Antibody Fv designs against a pentatricopeptide repeat protein

The binder covered several helices and the adjoining loops of an At3g16010-like pentatricopeptide repeat-containing protein from lamiids, possibly a single domain of it. All structures and outcomes here were computed by prediction, and none was measured.

Target: MILMLGKSSNIEMAEQLFGEIEKEVLWPDTRTYTAVIGAYFRVKMIEKAMESYESMKGSGCVPDKLTFRILIKNLQKAGEKELIATVKKDCLSYIEYPEKFLEEVEKTYPKRRLLNVV

Starting Fv: VH: EVQLVESGAEVKKPGASVKVSCKASGYTFTSYILHWVRQAPGQRLEWMGWINIHLNLQKYSQKFQDRVTITRDTSASTAYMELSSLRSEDTAIYYCARLEVKLKKGKKGQLAIFLAYWGQGTLVTVSS VL: QSALTQPASVSGSPGQSITISCTGTSSDVGKLPNVSWFQQHPGKAPKLMLYDVSQRPSGVSSRFSGSKSGNTASLTISGLQAEDEADYYCSSLLSGMRFVFGGGTKLTVL

The predicted pose of the binder on its target:
């Protein structure tokens, strides 16, 4: 339903999704922020997704493997090379064994198979 | 340079409301939580609440939750604290302060969390 | 509201070292998570001196140091100077990003 709306309604859909998350969440945590970031990517609002990521860090919510997987895969899909480099650098500070993790992310989400990823 | 500039001193009568502003500059306003802390004369610092600017979510101290409202205007990089039904014991200096989050040295994902930057304070005097 | 207990006052002479304690008095502050220390001169906003027990922000003298053991955190000021005369507050961060503050300690430099 949400993904079937036209481009002019993408901002309204993102605000509706954000409002539903706020209504159900008393305390934003890592899971809350990761869901918000994912929601913004689903409606192709890359700048808002990145603003949410920065707010996550500034609010004391630690990005985890799922957070970075969502960021990297969606930024690759969007061709955002500079943002990908920045996010991968952050992995060094947050993820245990970040080189292994980054290899797994590249293997799991090849650009030719984006539509088949569940 | 990070700065938090608060509105000027206020004199109010019991039963009135006051709205203190906190204008932020030198950083990305939406990336941080702002706290409000007050200090009555000769008393300890007392936490009142915070606002997550990006999400527009607030948490209030149970002591103040029935009378305090914290809001923000992202286009003006300004947060507001409004305290209603004022009493003489509400006479205090009201501070805004920005939450700071830093990664600990040598520890992945470990955070230090503290109030690094403070406004200059707004004196609110409640007298008949 | 949970209390952090500090002595009401401490004093010392120039050049001496002094220690100010901060003790959690309830189960919800017992381990003093994210302890910070603030200096406040009369008429001024609090200034952060230490965070995360012992970390100094840029620009804070190495004369200021901190430690924690059990439910008690300590601020130590070495080489005491006249400008150190101020009120000192500890704080701890509880769940929900709620800060609690100690009652403050007046430091007098004799």
């Amino acid at each position: 339903m949400i993904l079937m709306l036209g481009k002019s309604s993408n901002i309204e859909m993102a605000e509706q999704l954000f409002g539903e998350i706020e209504k159900e969440v008393l305390w934003p945590d890592t899971r809350t922020y990761t869901a918000v970031i994912g929601a913004y990517f689903r409606v192709k609002m890359i700048e808002k997704a990145m603003e949410s990521y920065e707010s996550m860090k500034g609010s004391g919510c630690v990005p985890d493997k799922l957070t970075f997987r969502i960021l990297i895969k969606n930024l690759q899909k969007a061709g955002e090379k500079e943002l990908i480099a920045t996010v991968k650098k952050d992995c060094l500070s947050y993820i245990e064994y970040p080189e292994k993790f980054l290899e797994e992310v590249e293997k799991t989400y090849p650009k030719r198979r984006l539509l088949n990823v569940v | 340079e990070v700065q938090l500039v608060e509105s000027g001193a206020e004199v109010k009568k019991p039963g009135a409301s006051v709205k203190v502003s906190c204008k932020a500059s030198g950083y990305t306003f939406t990336s941080y939580i702002l706290h409000w802390v007050r200090q009555a004369p000769g008393q300890r610092l007392e936490w009142m609440g915070w606002i997550n600017i990006h999400l527009n979510l607030q948490k209030y101290s149970q002591k103040f939750q029935d009378r305090v409202t914290i809001t923000r205007d992202t286009s003006a990089s300004t947060a507001y604290m409004e305290l209603s039904s004022l009493r003489s014991e509400d006479t205090a200096i009201y501070y805004c302060a920005r939450l700071e989050v830093k990664l600990k040295k040598g520890k992945k994902g470990q955070l230090a969390i503290f109030l690094a930057y403070w406004g200059q304070g707004t004196l609110v005097t409640v007298s008949s | 509201q949970s209390a952090l207990t500090q002595p009401a006052s401490v004093s010392g002479s120039p050049g001496q070292s002094i220690t100010i304690s901060c003790t959690g008095t309830s189960s919800d502050v017992g381990k003093l998570p994210n302890v910070s220390w603030f200096q406040q001169h009369p008429g001024k906003a609090p200034k952060l001196m230490l965070y995360d027990v012992s970390q100094r922000p840029s620009g804070v003298s190495s004369r200021f140091s901190g430690s924690k053991s059990g439910n008690t955190a300590s601020l130590t000021i070495s080489g005491l100077q006249a400008e150190d005369e101020a009120d000192y507050y500890c704080s701890s961060l509880l769940s929900g990003m709620r800060f609690v503050f100690g009652g403050g300690t007046k430091l007098t430099v004799l």

Numbering runs sequentially along each chain, not by an antibody scheme. At the start, heavy-chain CDR-H2 lay across target Trp27, Pro28, Tyr33 and the helix bearing Ser55. CDR-H3 ran from target Gly58 to Val62 and on to Ser93 and Tyr94.

Design 1. Heavy-chain N52K and L55D replaced an asparagine hydrogen-bonded to target Tyr33 and Ser59 and a leucine packed against target Phe18, Pro28 and Tyr33. This binder was predicted to stick far worse than the starting design. No reliable pose emerged, perhaps because charge suited the greasy site around position 55 poorly or lysine was too long for position 52.

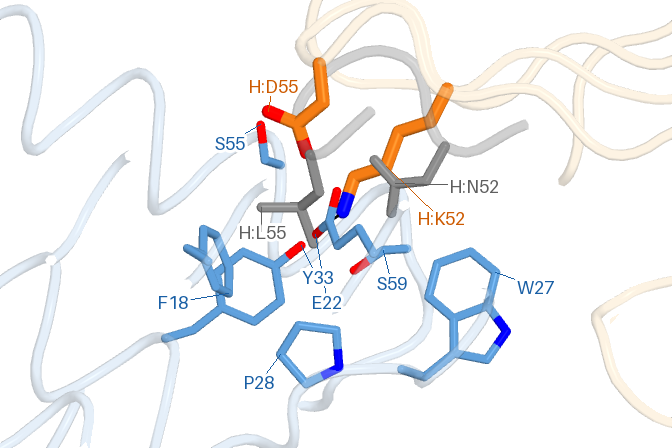
Heavy-chain N52K and L55D near target Phe18, Pro28, Tyr33 and Ser59, with old side chains gray, new ones orange and target residues blue. The close-ups each come from a single predicted structure, whose polar contacts are dashed; the text goes by what most predictions agree on, which may be fewer bonds.

Design 2. Heavy-chain N52D, V101P and G109N changed that same asparagine, a valine lying on target Gly58 and Gly60, and a glycine sharing a backbone hydrogen bond with target Ser93. Predicted binding improved, and this became the running best. Asp52 and Pro101 kept their predecessors' partners, while Asn109 gave up the bond and only grazed target Val62. Heavy-chain Tyr32 and Leu99 newly met target Gly58 and Ser59, respectively. Proline may have steadied the loop, though no mutation was isolated.

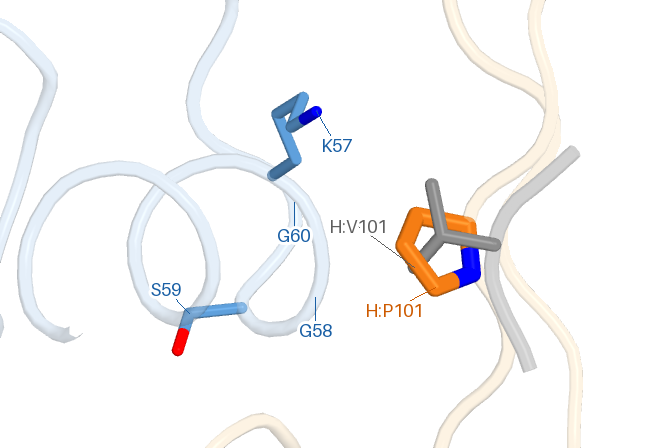
Heavy-chain V101P beside target Lys57, Gly58, Ser59 and Gly60.

Design 3. Heavy-chain P101V and N109G reverted the residues at target Gly58, Gly60 and Val62, while light-chain L94V changed one with no steady contact. Together they appeared to disfavor predicted binding strongly. The pose became uncertain, which fitted a role for Pro101 or Asn109, although the light-chain mutation could also have been responsible.

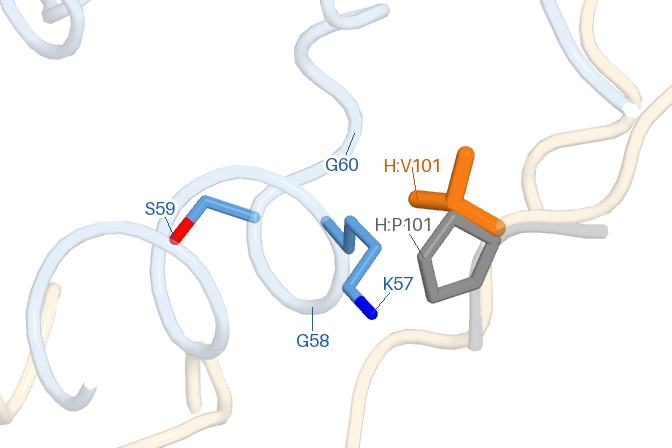
Heavy-chain P101V, overlaid on the earlier pose, with target Lys57 to Gly60.

Design 4. Heavy-chain S31A and D52Y replaced a serine skimming target Glu54, Ser55, Gly58 and Ser59 and the aspartate bonded to target Tyr33 and Ser59. The variant behaved in the model as a severely compromised binder. It had no dependable placement, possibly because tyrosine was too large for position 52.

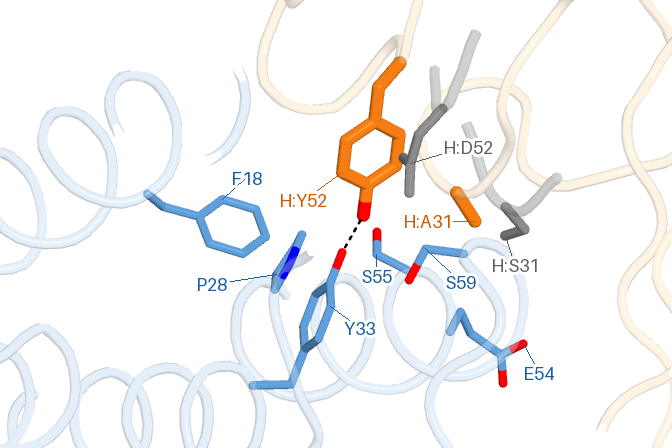
Heavy-chain D52Y and S31A near target Tyr33, Glu54, Ser55 and Ser59.

Design 5. Heavy-chain H54Y replaced a histidine that rested on target Glu51, Ser52 and Ser55 and hydrogen-bonded to Ser52. Heavy-chain N109W enlarged the residue grazing target Val62. This binder was expected to stick far worse than the running best. Without a trustworthy pose, the effects of the two larger rings could not be separated.

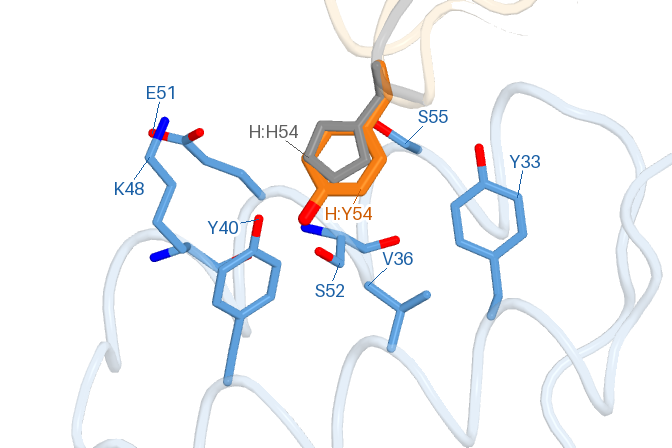
Heavy-chain H54Y, overlaid on the earlier pose, near target Tyr40, Glu51, Ser52 and Ser55.

Design 6. Heavy-chain Y32H, I33K and L55I changed residues packed, respectively, on target Gly58, on Ser59, and on Phe18, Pro28 and Tyr33. Computed binding worsened. All three kept their partners, and His32 and Lys33 added hydrogen bonds to the backbone of target Gly58 and Ser59. The contacts did not explain the decline, though the cost of burying polar groups may have outweighed those bonds.

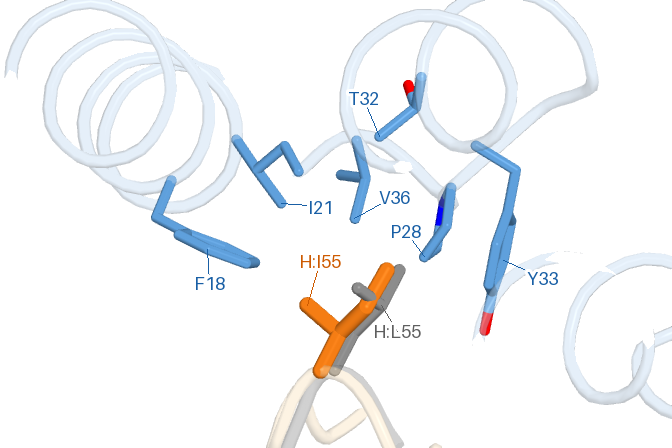
Heavy-chain L55I among target Phe18, Pro28 and Tyr33.

Design 7. Heavy-chain S31Q, D52L and L99S altered the serine near target Glu54, the aspartate bonded to target Tyr33 and Ser59, and a leucine against that same Ser59. The set appeared roughly neutral for predicted binding and was not carried forward. Gln31 packed on target Glu54, Leu52 settled against target Pro28 and Tyr33, and Ser99 made no lasting contact. Packing by a medium-sized residue could apparently stand in for the hydrogen bonds at position 52, at least in this combination.

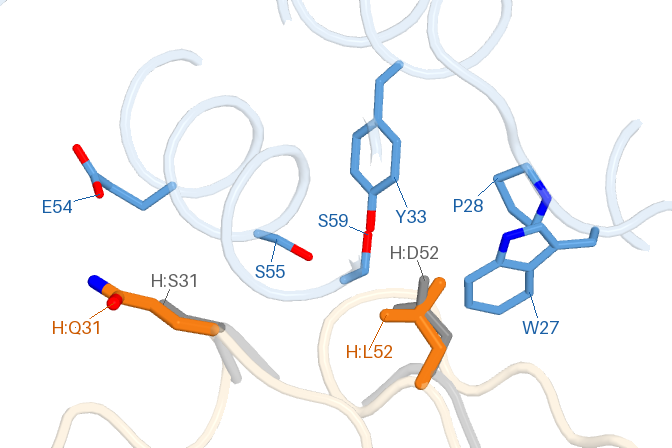
Heavy-chain D52L and S31Q near target Pro28, Tyr33, Glu54 and Ser59.

Design 8. Heavy-chain I33Y, K108I and N109W replaced the isoleucine on target Ser59, a lysine that lay on target Tyr94 and bonded to the Leu92 backbone, and the asparagine near target Val62. The variant was modelled as a much poorer binder. Its position was unresolved. Isoleucine could not supply lysine's side-chain bond, and either aromatic might have crowded the interface.

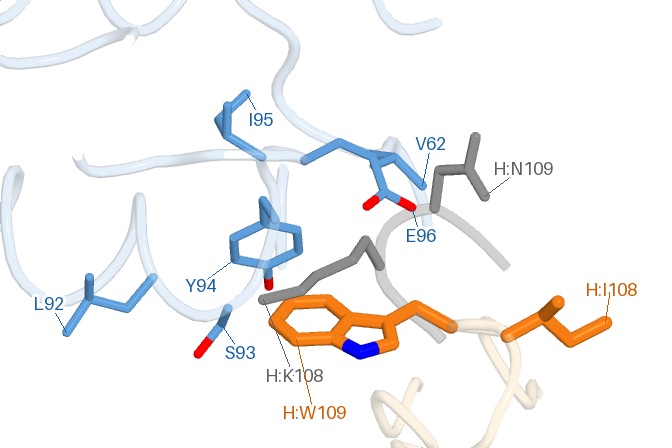
Heavy-chain K108I and N109W, overlaid on the earlier pose, with target Val62 and Leu92 to Glu96.

Design 9. Heavy-chain I113M and light-chain G96M changed residues that just reached target Gly60 and Trp27, respectively. This binder was predicted to stick worse than the running best. Met113 stayed marginal, while light-chain Met96 packed on target Trp27. Heavy-chain His54 gained target Tyr33 and a hydrogen bond to Ser55 but lost its packing on Glu51, and heavy-chain Leu99 left target Ser59. The added bulk may have nudged the Fv into a poorer fit.

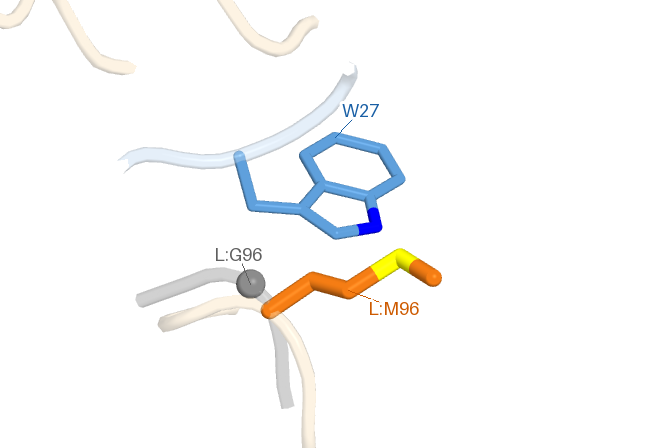
Light-chain G96M beside target Trp27.

Design 10. Heavy-chain I33Y, H54Y and K108S changed the residues meeting target Ser59, the helix around Ser52, and the Leu92 backbone and Tyr94. Predicted binding fell sharply. No credible pose was found. Each position had already been mutated in a design that fared as badly, so the cause remained ambiguous.

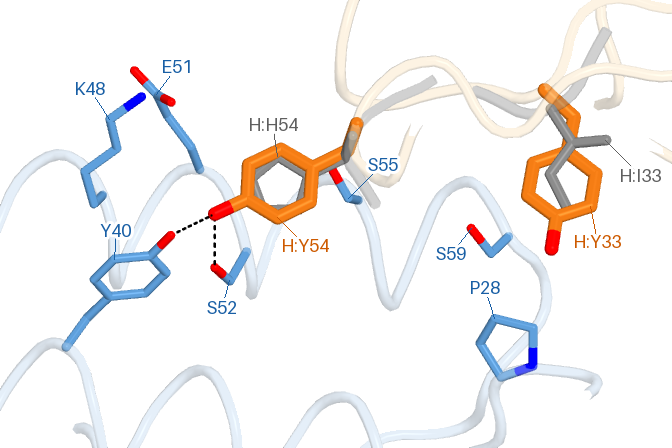
Heavy-chain H54Y and I33Y near target Tyr40, Glu51, Ser52 and Ser59.

Design 11. Heavy-chain S31L, Y32V and N109L replaced the serine near target Glu54, the tyrosine on target Gly58 and the asparagine near target Val62. As a group they appeared to disfavor computed binding heavily. The model could not place the Fv with confidence. Valine may have covered the flat glycine surface less well than a ring.

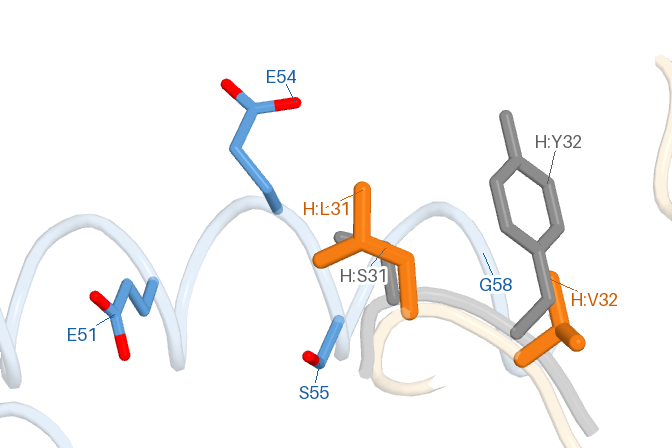
Heavy-chain S31L and Y32V near target Glu51, Glu54, Ser55 and Gly58.

Design 12. Heavy-chain D52W and I113F put aromatics in place of the aspartate bonded to target Tyr33 and Ser59 and the isoleucine brushing target Gly60. The variant behaved as a far weaker binder in the prediction. Its pose was unreliable, consistent with position 52 lacking room for a large side chain.

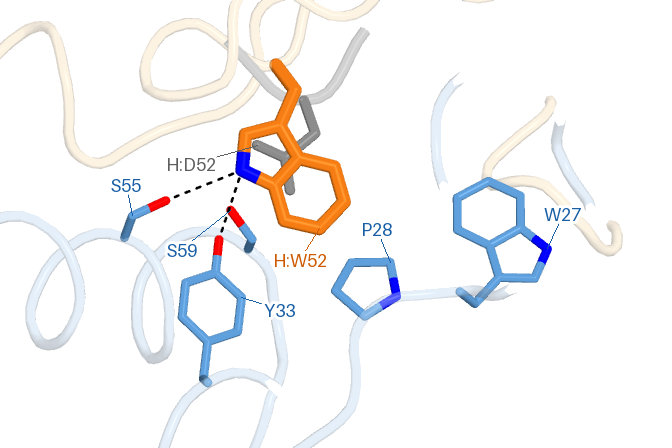
Heavy-chain D52W near target Trp27, Pro28, Tyr33 and Ser59.

Design 13. Heavy-chain N56Q and K107R changed residues in faint contact with target Glu22 and Ser93, respectively, while heavy-chain L57Q replaced a leucine on target Pro28. This binder was expected to stick much less well than the running best. No firm pose resulted. Losing nonpolar cover over the proline was one plausible cause.

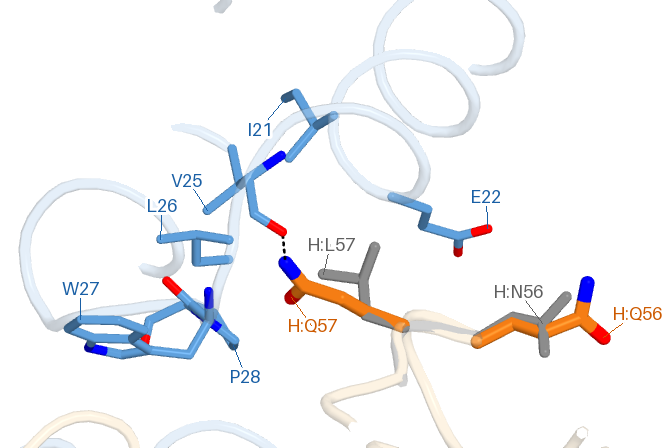
Heavy-chain L57Q and N56Q near target Glu22, Trp27 and Pro28.

Design 14. Heavy-chain L55S and N56Q changed the leucine against target Phe18, Pro28 and Tyr33 and its neighbor near target Glu22. Modelled binding worsened greatly. The placement was again uncertain. Serine probably left the hydrophobic site unfilled, although N56Q had also been present in design 13.

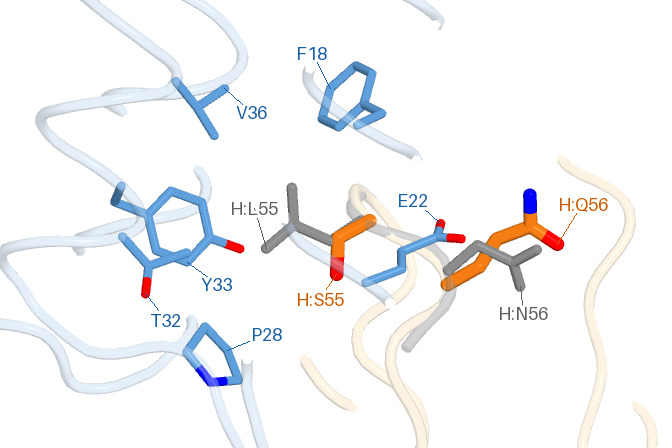
Heavy-chain L55S and N56Q, overlaid on the earlier pose, near target Phe18, Glu22, Pro28 and Tyr33.

Design 15. Heavy-chain D52N restored asparagine at target Tyr33 and Ser59, and heavy-chain H54F replaced the histidine on target Glu51, Ser52 and Ser55. The pair appeared to favor predicted binding and became the running best. Asn52 kept both hydrogen bonds. Phe54 lost the bond to target Ser52 but retained the packing and reached target Tyr40, while heavy-chain Ser31 settled on target Glu54. Broader nonpolar contact may have helped, as may removing the aspartate's charge. The earlier Tyr54 designs could have suffered from the extra hydroxyl or from their other mutations.

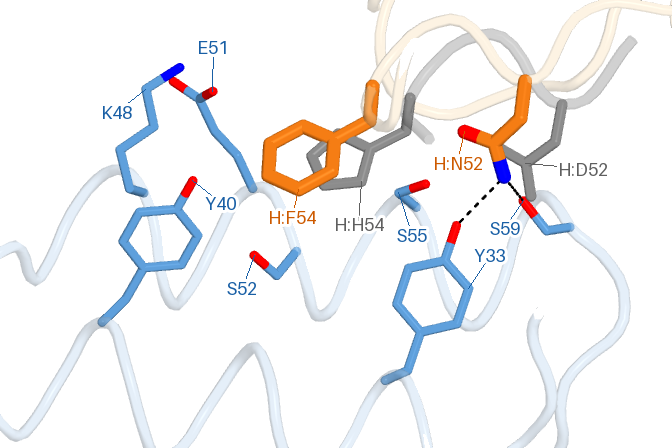
Heavy-chain H54F and D52N near target Tyr33, Tyr40, Glu51, Ser52, Ser55 and Ser59.

Design 16. Heavy-chain W50D, F54V and K108F replaced the tryptophan on target Trp27, the phenylalanine spanning target Tyr40 and the Ser52 helix, and the lysine at target Leu92, Tyr94 and Ile95. The variant was computed to be a badly compromised binder. Asp50 had no stable contact, Val54 kept only target Glu51 and Ser55, and Phe108 lay on target Ile95 and Glu96 without the backbone bond. Heavy-chain Asn52 also lost its bond to target Ser59. Several anchors probably weakened at once.

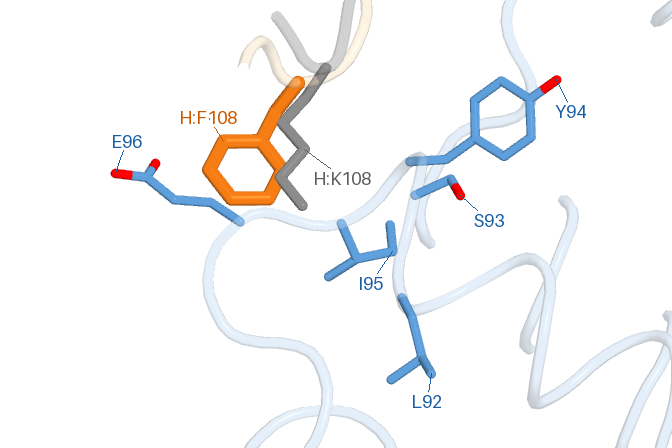
Heavy-chain K108F beside target Leu92 to Glu96.

Design 15 was the best overall, with a confidently modelled interface and far better predicted binding than the start. It differed from the start by heavy-chain H54F, V101P and G109N.

Final Fv: VH: EVQLVESGAEVKKPGASVKVSCKASGYTFTSYILHWVRQAPGQRLEWMGWINIFLNLQKYSQKFQDRVTITRDTSASTAYMELSSLRSEDTAIYYCARLEPKLKKGKKNQLAIFLAYWGQGTLVTVSS VL: QSALTQPASVSGSPGQSITISCTGTSSDVGKLPNVSWFQQHPGKAPKLMLYDVSQRPSGVSSRFSGSKSGNTASLTISGLQAEDEADYYCSSLLSGMRFVFGGGTKLTVL

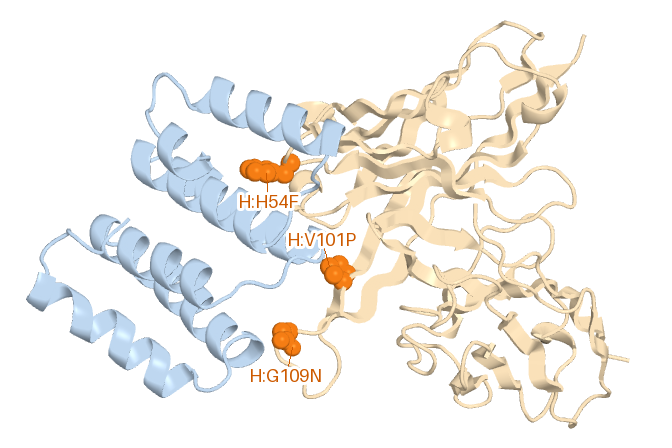
The final complex, with the target pale blue, the binder pale orange and side chains differing from the start as orange spheres.

The predictions favored an interface carried by the heavy chain, though every design combined mutations, so each preference is an inference. In CDR-H2 they favored Trp50 on target Trp27, Leu55 against target Phe18, Pro28 and Tyr33, Leu57 over target Pro28, and Phe54 reaching target Tyr40. Position 52 suited a modest side chain, with asparagine bonding to target Tyr33 and Ser59 in the best design.

The target stretch from Gly58 to Val62 was best served by close packing from heavy-chain Tyr32, Ile33, Pro101 and Leu111, with Asn109 nearby. Heavy-chain Leu103 covered target Ser93 and Tyr94, and Lys108 supplied a hydrogen bond to the target Leu92 backbone.

The predictions argued against long or aromatic residues at heavy-chain 52, polar ones at 50, 55 and 57, tyrosine at 33, large hydrophobes at 109, and replacing Lys108. Added contacts or hydrogen bonds did not by themselves mean better predicted binding.